Mutating a nanobody against growth inhibitor PemK

The target is growth inhibitor PemK from Actinotalea ferrariae, or possibly one domain of it: MVSLSVEAGDLVLVSYPFSAHADEPYKPRPVLVVNAVRQGDETLLCAMVTSNERRWSRPKPGDIRIEEWQEAGLPLQSVIRTRRVWTAEHRDLIRAFGKVSGETLEAARTQLIDLITRAA

The starting nanobody, numbered sequentially along its chain, is: QVQLVESGGGLVQAGGSLRLACIASGRTSSLLDMAWFRQAPGKEREFVAAIILNVGYTYYGESVKGRFTISRDNAKNTVYLQMNRLKPEDTAVYFCAAGTSERSILHRPESYDFWGQGTQVTVSS

This is the structural model for those sequences.
């Protein structure tokens, strides 16, 4: 089995456990890979990506519009939800379908760092 | 090698529906994605919809979202495009495409390795 190689800024589809209701073990979701990935790393830090129209028009705190969404590989206007993050393993990757700009990646990372380090 | 054959095109009145099918044959085990594109006379090919075959995840172009549905029957190596609430602007030749890459931009034609010959859809007012 050939492992999919990814790096920070990649847009990927992942299989991730989802249990908003019982009986739904996994659901494919588009995500942004946020962490620097080194050869041999097993774990990815992922932020949710959504094409929900309300999130584009009325972003919530931490949301980043992907202004370059077409060039990034997305068929619709999409938002990074930096308040919806989780870890994934390489075996959870289904495929890569795009990449955001360095500016968009930096904006997402800044939101996450602020969340982690801000004063209570 | 993979061959794609579209069917289901035709003439329909505005507001009507059509269902297109695309049957893949040959070495289909390598296929990861299938998609529909369309091309009206004098225009460039436009992305319509794509599906990731192993998980059934779907993508839609803005102009067809909410009206068209892509689906699959992996046992038959077939994808479908259900087109509802058709408009004259949907008039085009519809092409089926299939790709083998784990890394590709699904709405770009260059991401697909195999193409059908197309089926004409004409929507009259």
């Amino acid at each position: 089995m050939v492992s999919l190689s990814v790096e920070a800024g990649d847009l990927v589809l992942v299989s991730y456990p989802f249990s908003a209701h019982a009986d739904e073990p996994y659901k494919p979701r588009p995500v942004l890979v946020v962490n620097a990935v080194r050869q041999g790393d097993e774990t990815l830090l992922c932020a949710m990506v959504t094409s929900n129209e309300r999130r584009w028009s009325r972003p919530k705190p931490g949301d980043i519009r992907i202004e370059e969404w077409q060039e990034a590989g997305l068929p619709l206007q999409s938002v990074i939800r930096t308040r919806r993050v989780w870890t994934a393993e390489h075996r959870d990757l289904i495929r890569a379908f795009g990449k955001v700009s360095g500016e968009t990646l930096e904006a997402a990372r800044t939101q996450l760092i602020d969340l982690i380090t801000r004063a209570a | 090698q993979v061959q794609l054959v579209e069917s289901g095109g035709g003439l329909v009145q505005a507001g009507g529906s059509l269902r297109l099918a695309c049957i893949a044959s040959g070495r289909t085990s390598s296929l990861l994605d299938m998609a529909w594109f369309r091309q009206a006379p004098g225009k460039e090919r436009e992305f319509v919809a794509a599906i990731i075959l192993n998980v059934g995840y779907t993508y839609y172009g803005e102009s067809v979202k909410g009206r068209f549905t892509i689906s699959r029957d992996n046992a038959k190596n077939t994808v479908y495009l259900q087109m509802n609430r058709l408009k004259p602007e949907d008039t085009a030749v519809y092409f089926c495409a299939a790709g083998t890459s784990e890394r590709s931009i699904l709405h770009r034609p260059e991401s697909y390795d195999f193409w059908g010959q197309g089926t004409q859809v004409t929507v009259s007012s």

Every structure and outcome here comes from computation, not from measurement.

Does phenylalanine in place of the binder's Ser104 make the predicted association less stable? Yes, much less. This CDR3 serine hydrogen-bonds to the target's Arg95 and pairs backbone to backbone with Ala96. The mutant cannot be placed reliably, perhaps because the ring has no hydroxyl and little room.

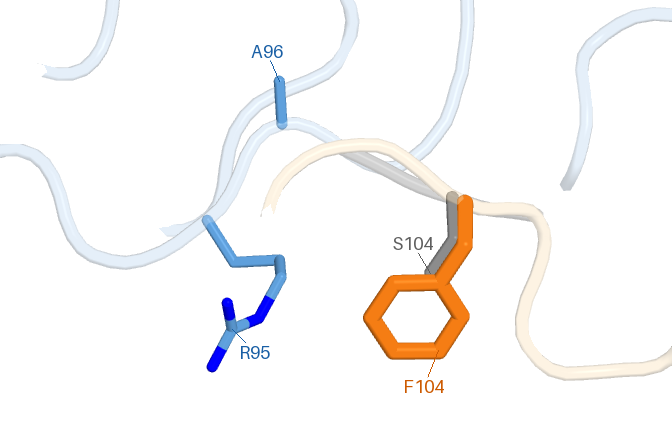
Phenylalanine in place of Ser104 near target Arg95 and Ala96, with the old side chain gray, the new one orange and target residues blue. Only one of the repeated predictions is pictured each time, with dashes for its possible hydrogen bonds; the text counts only contacts that most of the models share.

Should phenylalanine in place of His107, also in CDR3, bind worse than the parent sequence? Yes, worse is the prediction. Histidine hydrogen-bonds to the backbone of target Gln70 and rests against Gln70, Gly73, Leu74 and Pro75. Phenylalanine keeps the bulk without the polar atoms, and its binding mode is uncertain.

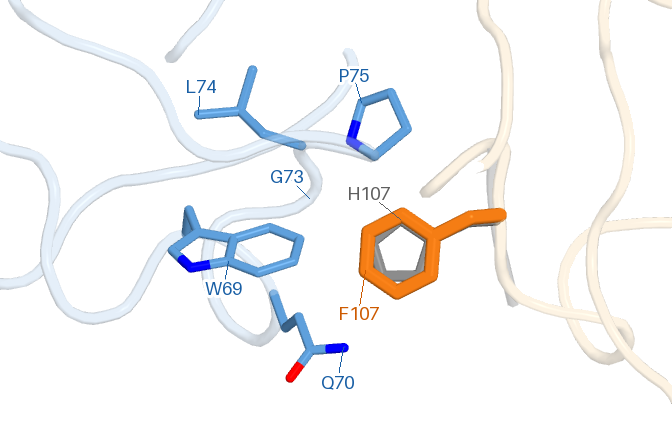
Phenylalanine in place of His107, with target Trp69, Gln70, Gly73, Leu74 and Pro75.

Tighter or looser binding with methionine in place of Val55 in CDR2? Much looser, as modelled. Valine sits against the target's Pro28 and Ile94. No dependable complex emerges with methionine, whose longer chain may not fit there.

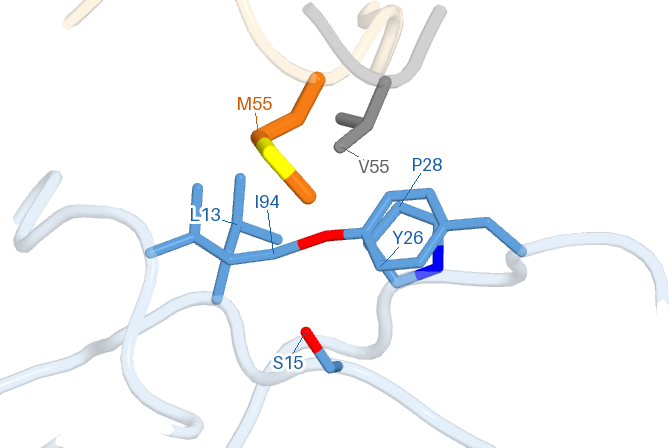
Methionine in place of Val55, with target Leu13, Ser15, Tyr26, Pro28 and Ile94.

Is the mutant with threonine in place of Asp33 a weaker or stronger partner? Weaker, the prediction suggests. This CDR1 aspartate forms a salt bridge with target Arg95. Neutral threonine cannot, which probably explains the decline, although the mutant's position is unresolved.

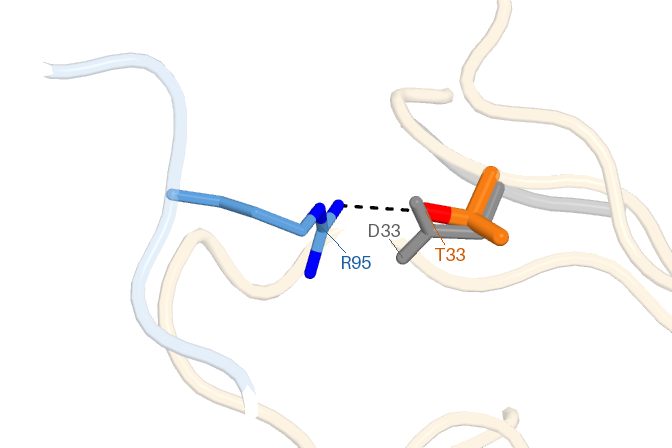
Threonine in place of Asp33, beside target Arg95.

Does proline in place of Arg103 in CDR3 destabilize the modelled complex? Yes, greatly. Arginine makes a salt bridge with target Asp10, hydrogen-bonds to the Ser5 backbone and lies against Ala96. Proline offers neither charge nor a hydrogen-bond donor and restricts the backbone. Without a trustworthy structure, these effects cannot be separated.

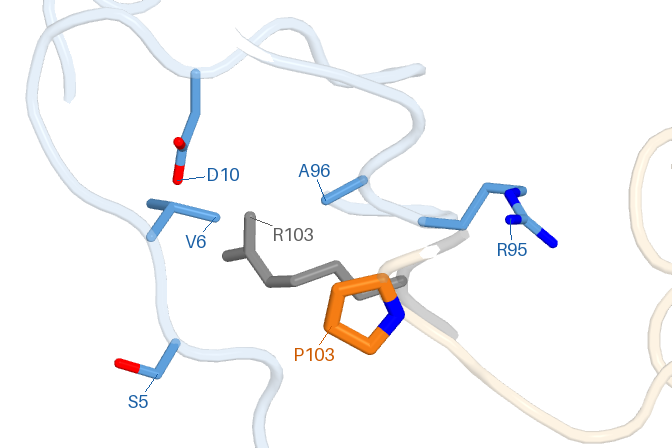
Proline in place of Arg103, laid onto the earlier design's pose, with target Ser5, Val6, Asp10, Arg95 and Ala96.

Should we expect worse binding with valine in place of His107? No, it is predicted to bind better. Valine gives up histidine's contacts with target Gln70 and Leu74, including the hydrogen bond, but still touches Gly73 and Pro75. Since phenylalanine fared poorly, this target loop seems to prefer a compact nonpolar group. The mutant becomes the parent sequence.

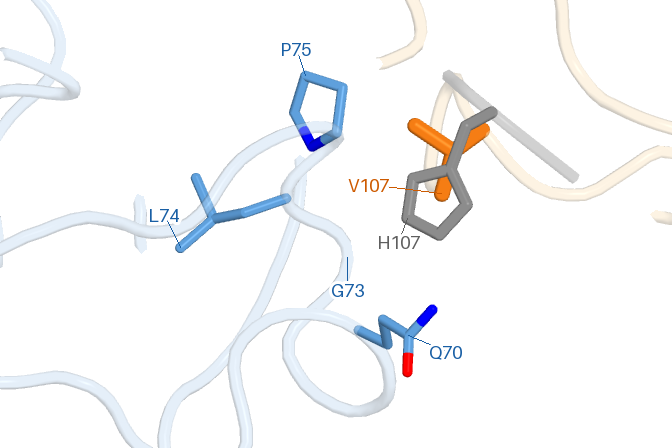
Valine in place of His107, with target Gln70, Gly73, Leu74 and Pro75.

Is binding tighter or looser with tryptophan in place of Ser101 in CDR3? Far looser, by prediction. Serine only grazes target Arg95 in the parent sequence, and the mutant has no reliable placement. So slight a contact does not explain the loss, but the large ring might disturb the shape of CDR3.

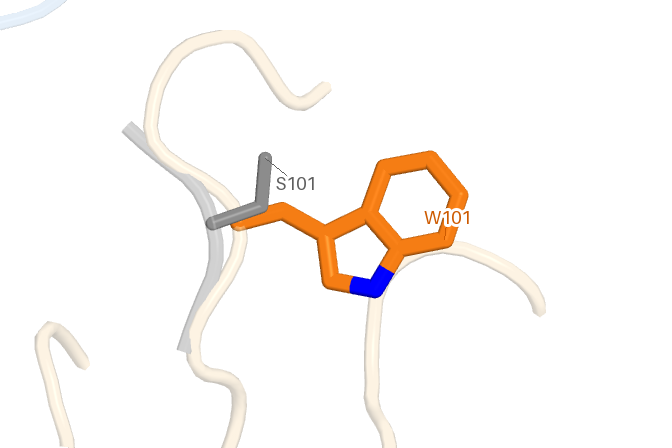
Tryptophan in place of Ser101, laid onto the earlier design's pose, with no target residue near enough to draw.

Does leucine in place of Val55 give a weaker or stronger partner? A much weaker one, the model suggests. As with methionine, valine's fit against target Pro28 and Ile94 gives way to an uncertain complex. Both replacements are hydrophobic, so valine's short, branched shape is probably what matters.

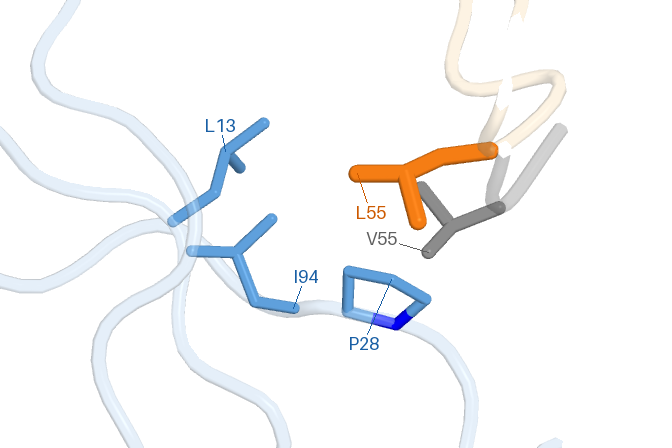
Leucine in place of Val55, with target Leu13, Pro28 and Ile94.

Does lysine in place of Ile105 in CDR3 make association less stable? No, it is computed to become more stable. Isoleucine touches only target Gly73, whereas lysine also reaches Ala72 and Gly98 and hydrogen-bonds to the Glu71 backbone. A long chain with a positive tip plausibly suits the exposed carbonyls at the end of this helix. The binder's Ser104 also recovers a backbone bond to target Ala96 that the parent sequence lacks. Lysine is carried forward alongside Val107.

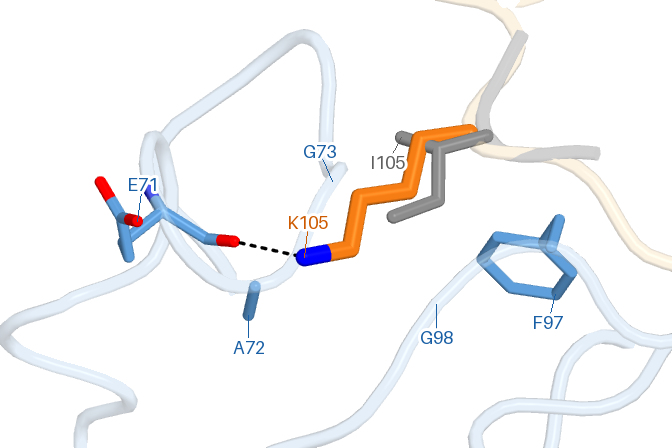
Lysine in place of Ile105, with target Glu71, Ala72, Gly73, Phe97 and Gly98.

Should tryptophan in place of Tyr57 in CDR2 bind worse than the parent sequence? Yes, far worse in the prediction. Both rings lie against target Leu13, Pro28 and Pro30, and the binder's Arg103 even gains contact with target Leu4. The contacts leave this result unexplained.

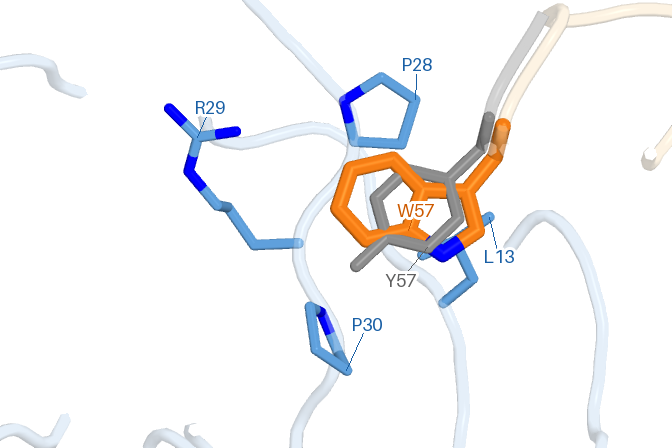
Tryptophan in place of Tyr57, with target Leu13, Pro28, Arg29 and Pro30.

Tighter or looser with tyrosine in place of Ser104? Predicted binding is much looser. Serine's bonds to target Arg95 and Ala96 are exchanged for no well-defined arrangement. Tyrosine does have a hydroxyl, but presumably holds it too far out to stand in for serine's.

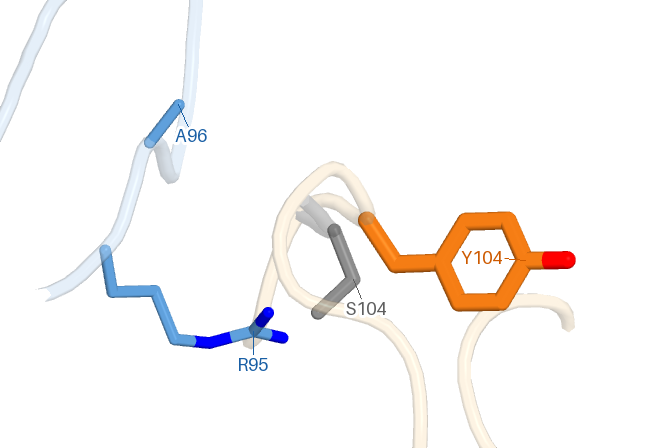
Tyrosine in place of Ser104, with target Arg95 and Ala96.

Is the mutant with leucine in place of Glu102 in CDR3 a weaker or stronger partner? Stronger, according to the model. Glutamate hydrogen-bonds to target Ser3, while leucine instead nestles against Val2 and Leu4. The backbone pairing with target Ala96 remains, and a backbone bond to Arg95 appears. Covering nonpolar side chains near the target's N-terminus seems worth more than the lost polar contact. Leucine joins Lys105 and Val107 in the parent sequence.

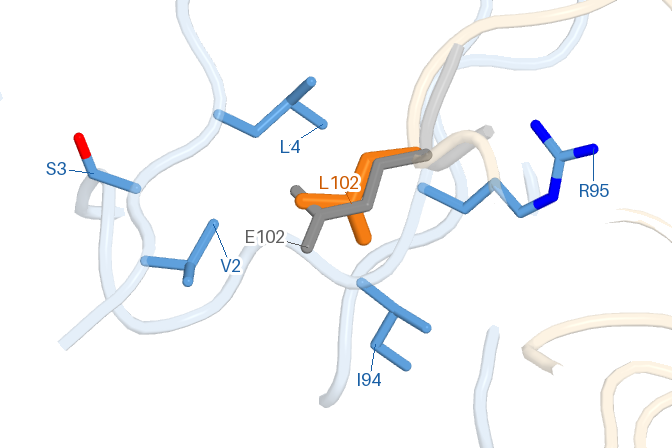
Leucine in place of Glu102, with target Val2, Ser3, Leu4, Ile94 and Arg95.

Does valine in place of Ile52 in CDR2 make association less stable? No, predicted stability is about the same. Valine keeps isoleucine's contact with target Arg95 and adds Leu13, while the binder's Leu102 loses its backbone bond to Arg95. These changes may offset each other, and isoleucine stays.

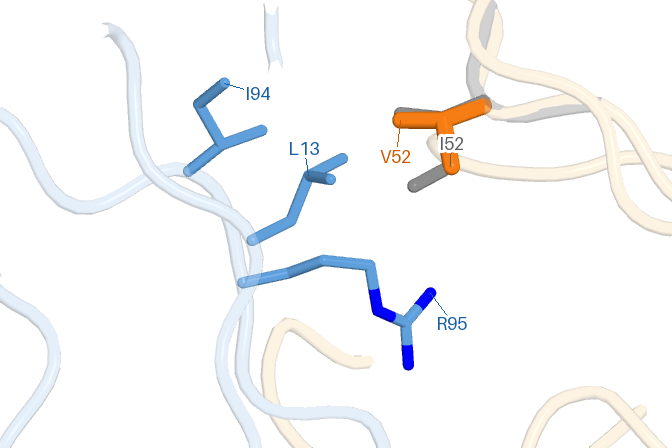
Valine in place of Ile52, with target Leu13, Ile94 and Arg95.

Is phenylalanine in place of Leu106 in CDR3 expected to bind worse than the parent sequence? Yes, it is. Either side chain touches target Arg95 and Phe97, but in the mutant the binder's Asp33 no longer packs against Arg95, and Leu102 loses its backbone bond to it. The wider ring may unsettle the residues gathered around that arginine.

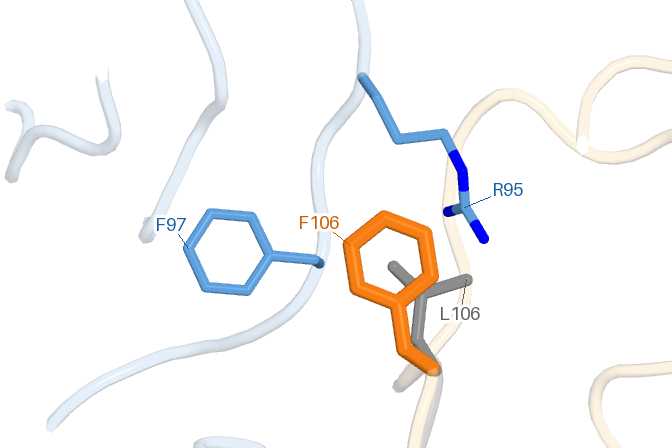
Phenylalanine in place of Leu106, with target Arg95 and Phe97.

Does binding tighten or loosen with isoleucine in place of Ser104? It loosens greatly in the model. Isoleucine keeps the backbone pairing with target Ala96, but merely leans on Arg95 where serine hydrogen-bonds to it. The binder's Leu32 gains contact with Arg95, while Leu106 loses it and Lys105 slips off target Ala72. With the aromatic mutants, this suggests a need for a small polar residue.

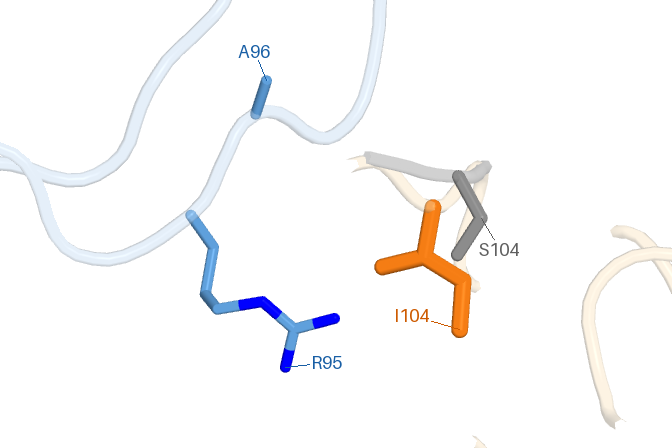
Isoleucine in place of Ser104, with target Arg95 and Ala96.

Does serine in place of Tyr57 make a weaker or stronger partner? Far weaker, as computed. Tyrosine covers target Leu13, Pro28 and Pro30, whereas serine only brushes Leu13 and Pro28. The binder's Asp33 and Leu102 also lose contacts with target Arg95, as does Tyr59 with target Phe97. Since the larger tryptophan also fares badly, the patch seems to favor tyrosine's particular size and shape.

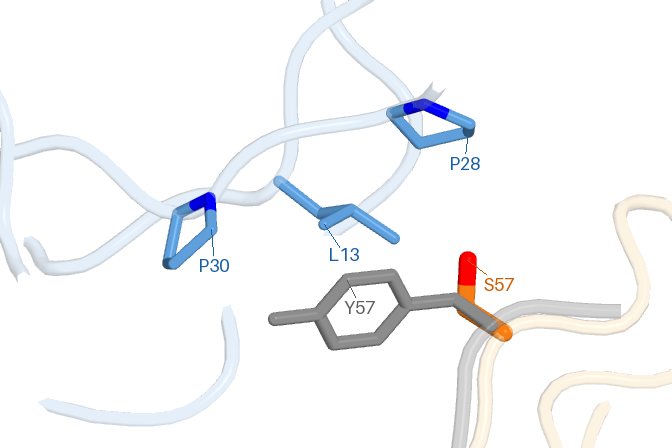
Serine in place of Tyr57, with target Leu13, Pro28 and Pro30.

Does tryptophan in place of Ser104 make the computed association less stable? Yes, by a wide margin. No credible complex replaces the one in which serine bonds to target Arg95 and Ala96. Every substitute tried here is larger than serine, consistent with a tight space beside the target's strand.

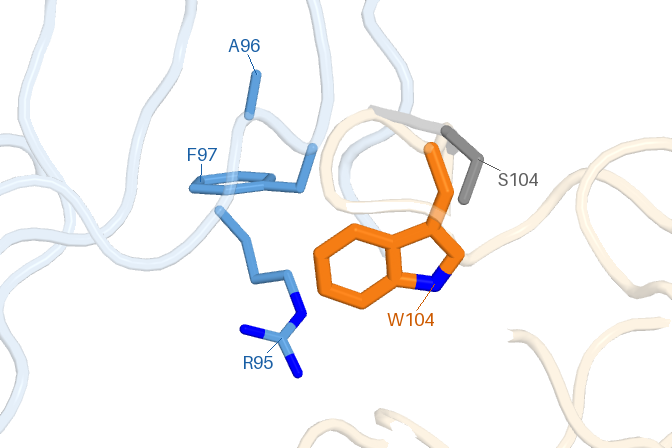
Tryptophan in place of Ser104, with target Arg95, Ala96 and Phe97.

Should phenylalanine in place of Val107 bind worse than the parent sequence? Yes, it is predicted to be far worse. The ring adds target Gln70 and Leu74 to valine's contacts with Gly73 and Pro75. However, the binder's Lys105 loses its packing against target Ala72 and Gly98, and Tyr59 loses target Phe97. Bulk here probably displaces neighboring contacts, in keeping with phenylalanine's earlier result.

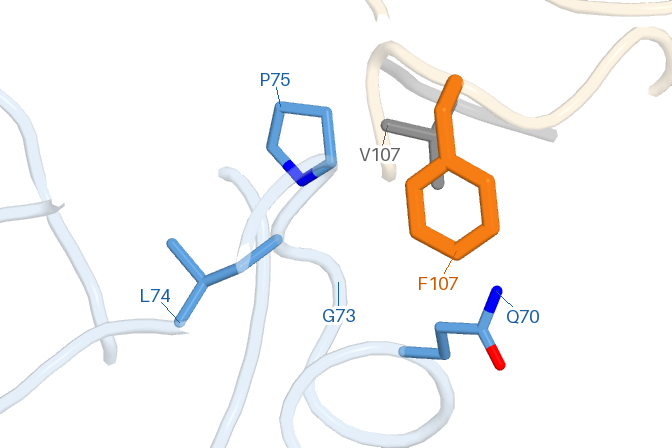
Phenylalanine in place of Val107, with target Gln70, Gly73, Leu74 and Pro75.

The best design carries Leu102, Lys105 and Val107. Its interface is modelled with confidence, and it is predicted to bind far better than the starting nanobody: QVQLVESGGGLVQAGGSLRLACIASGRTSSLLDMAWFRQAPGKEREFVAAIILNVGYTYYGESVKGRFTISRDNAKNTVYLQMNRLKPEDTAVYFCAAGTSLRSKLVRPESYDFWGQGTQVTVSS

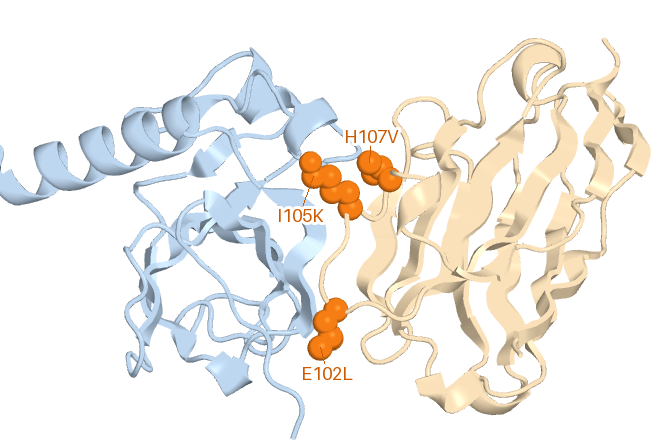
The whole final complex, with the target pale blue, the binder pale orange and side chains that differ from the start as orange spheres.

The predictions favor a binder built around the target's strand at Arg95 and Ala96. Binder positions 102 and 104 pair with its backbone, while Arg95 is best met by a negative charge at 33, a small hydroxyl side chain at 104, leucine at 106, and isoleucine or valine at 52. Arginine at 103 supplies the charge for target Asp10. Further out, they favor leucine at 102 for the target's nonpolar N-terminus, lysine at 105 for the helix end, and compact valine at 107 against target Gly73 and Pro75. In CDR2, valine at 55 and tyrosine at 57 suit the hydrophobic patch around target Pro28. Framework contacts with target Pro75 and Leu76 are untested.

The predictions argue against removing either salt bridge, lengthening the side chain at 55, enlarging the one at 104, swapping tyrosine at 57 for something much smaller or larger, or putting bulky aromatic rings at 101, 106 or 107.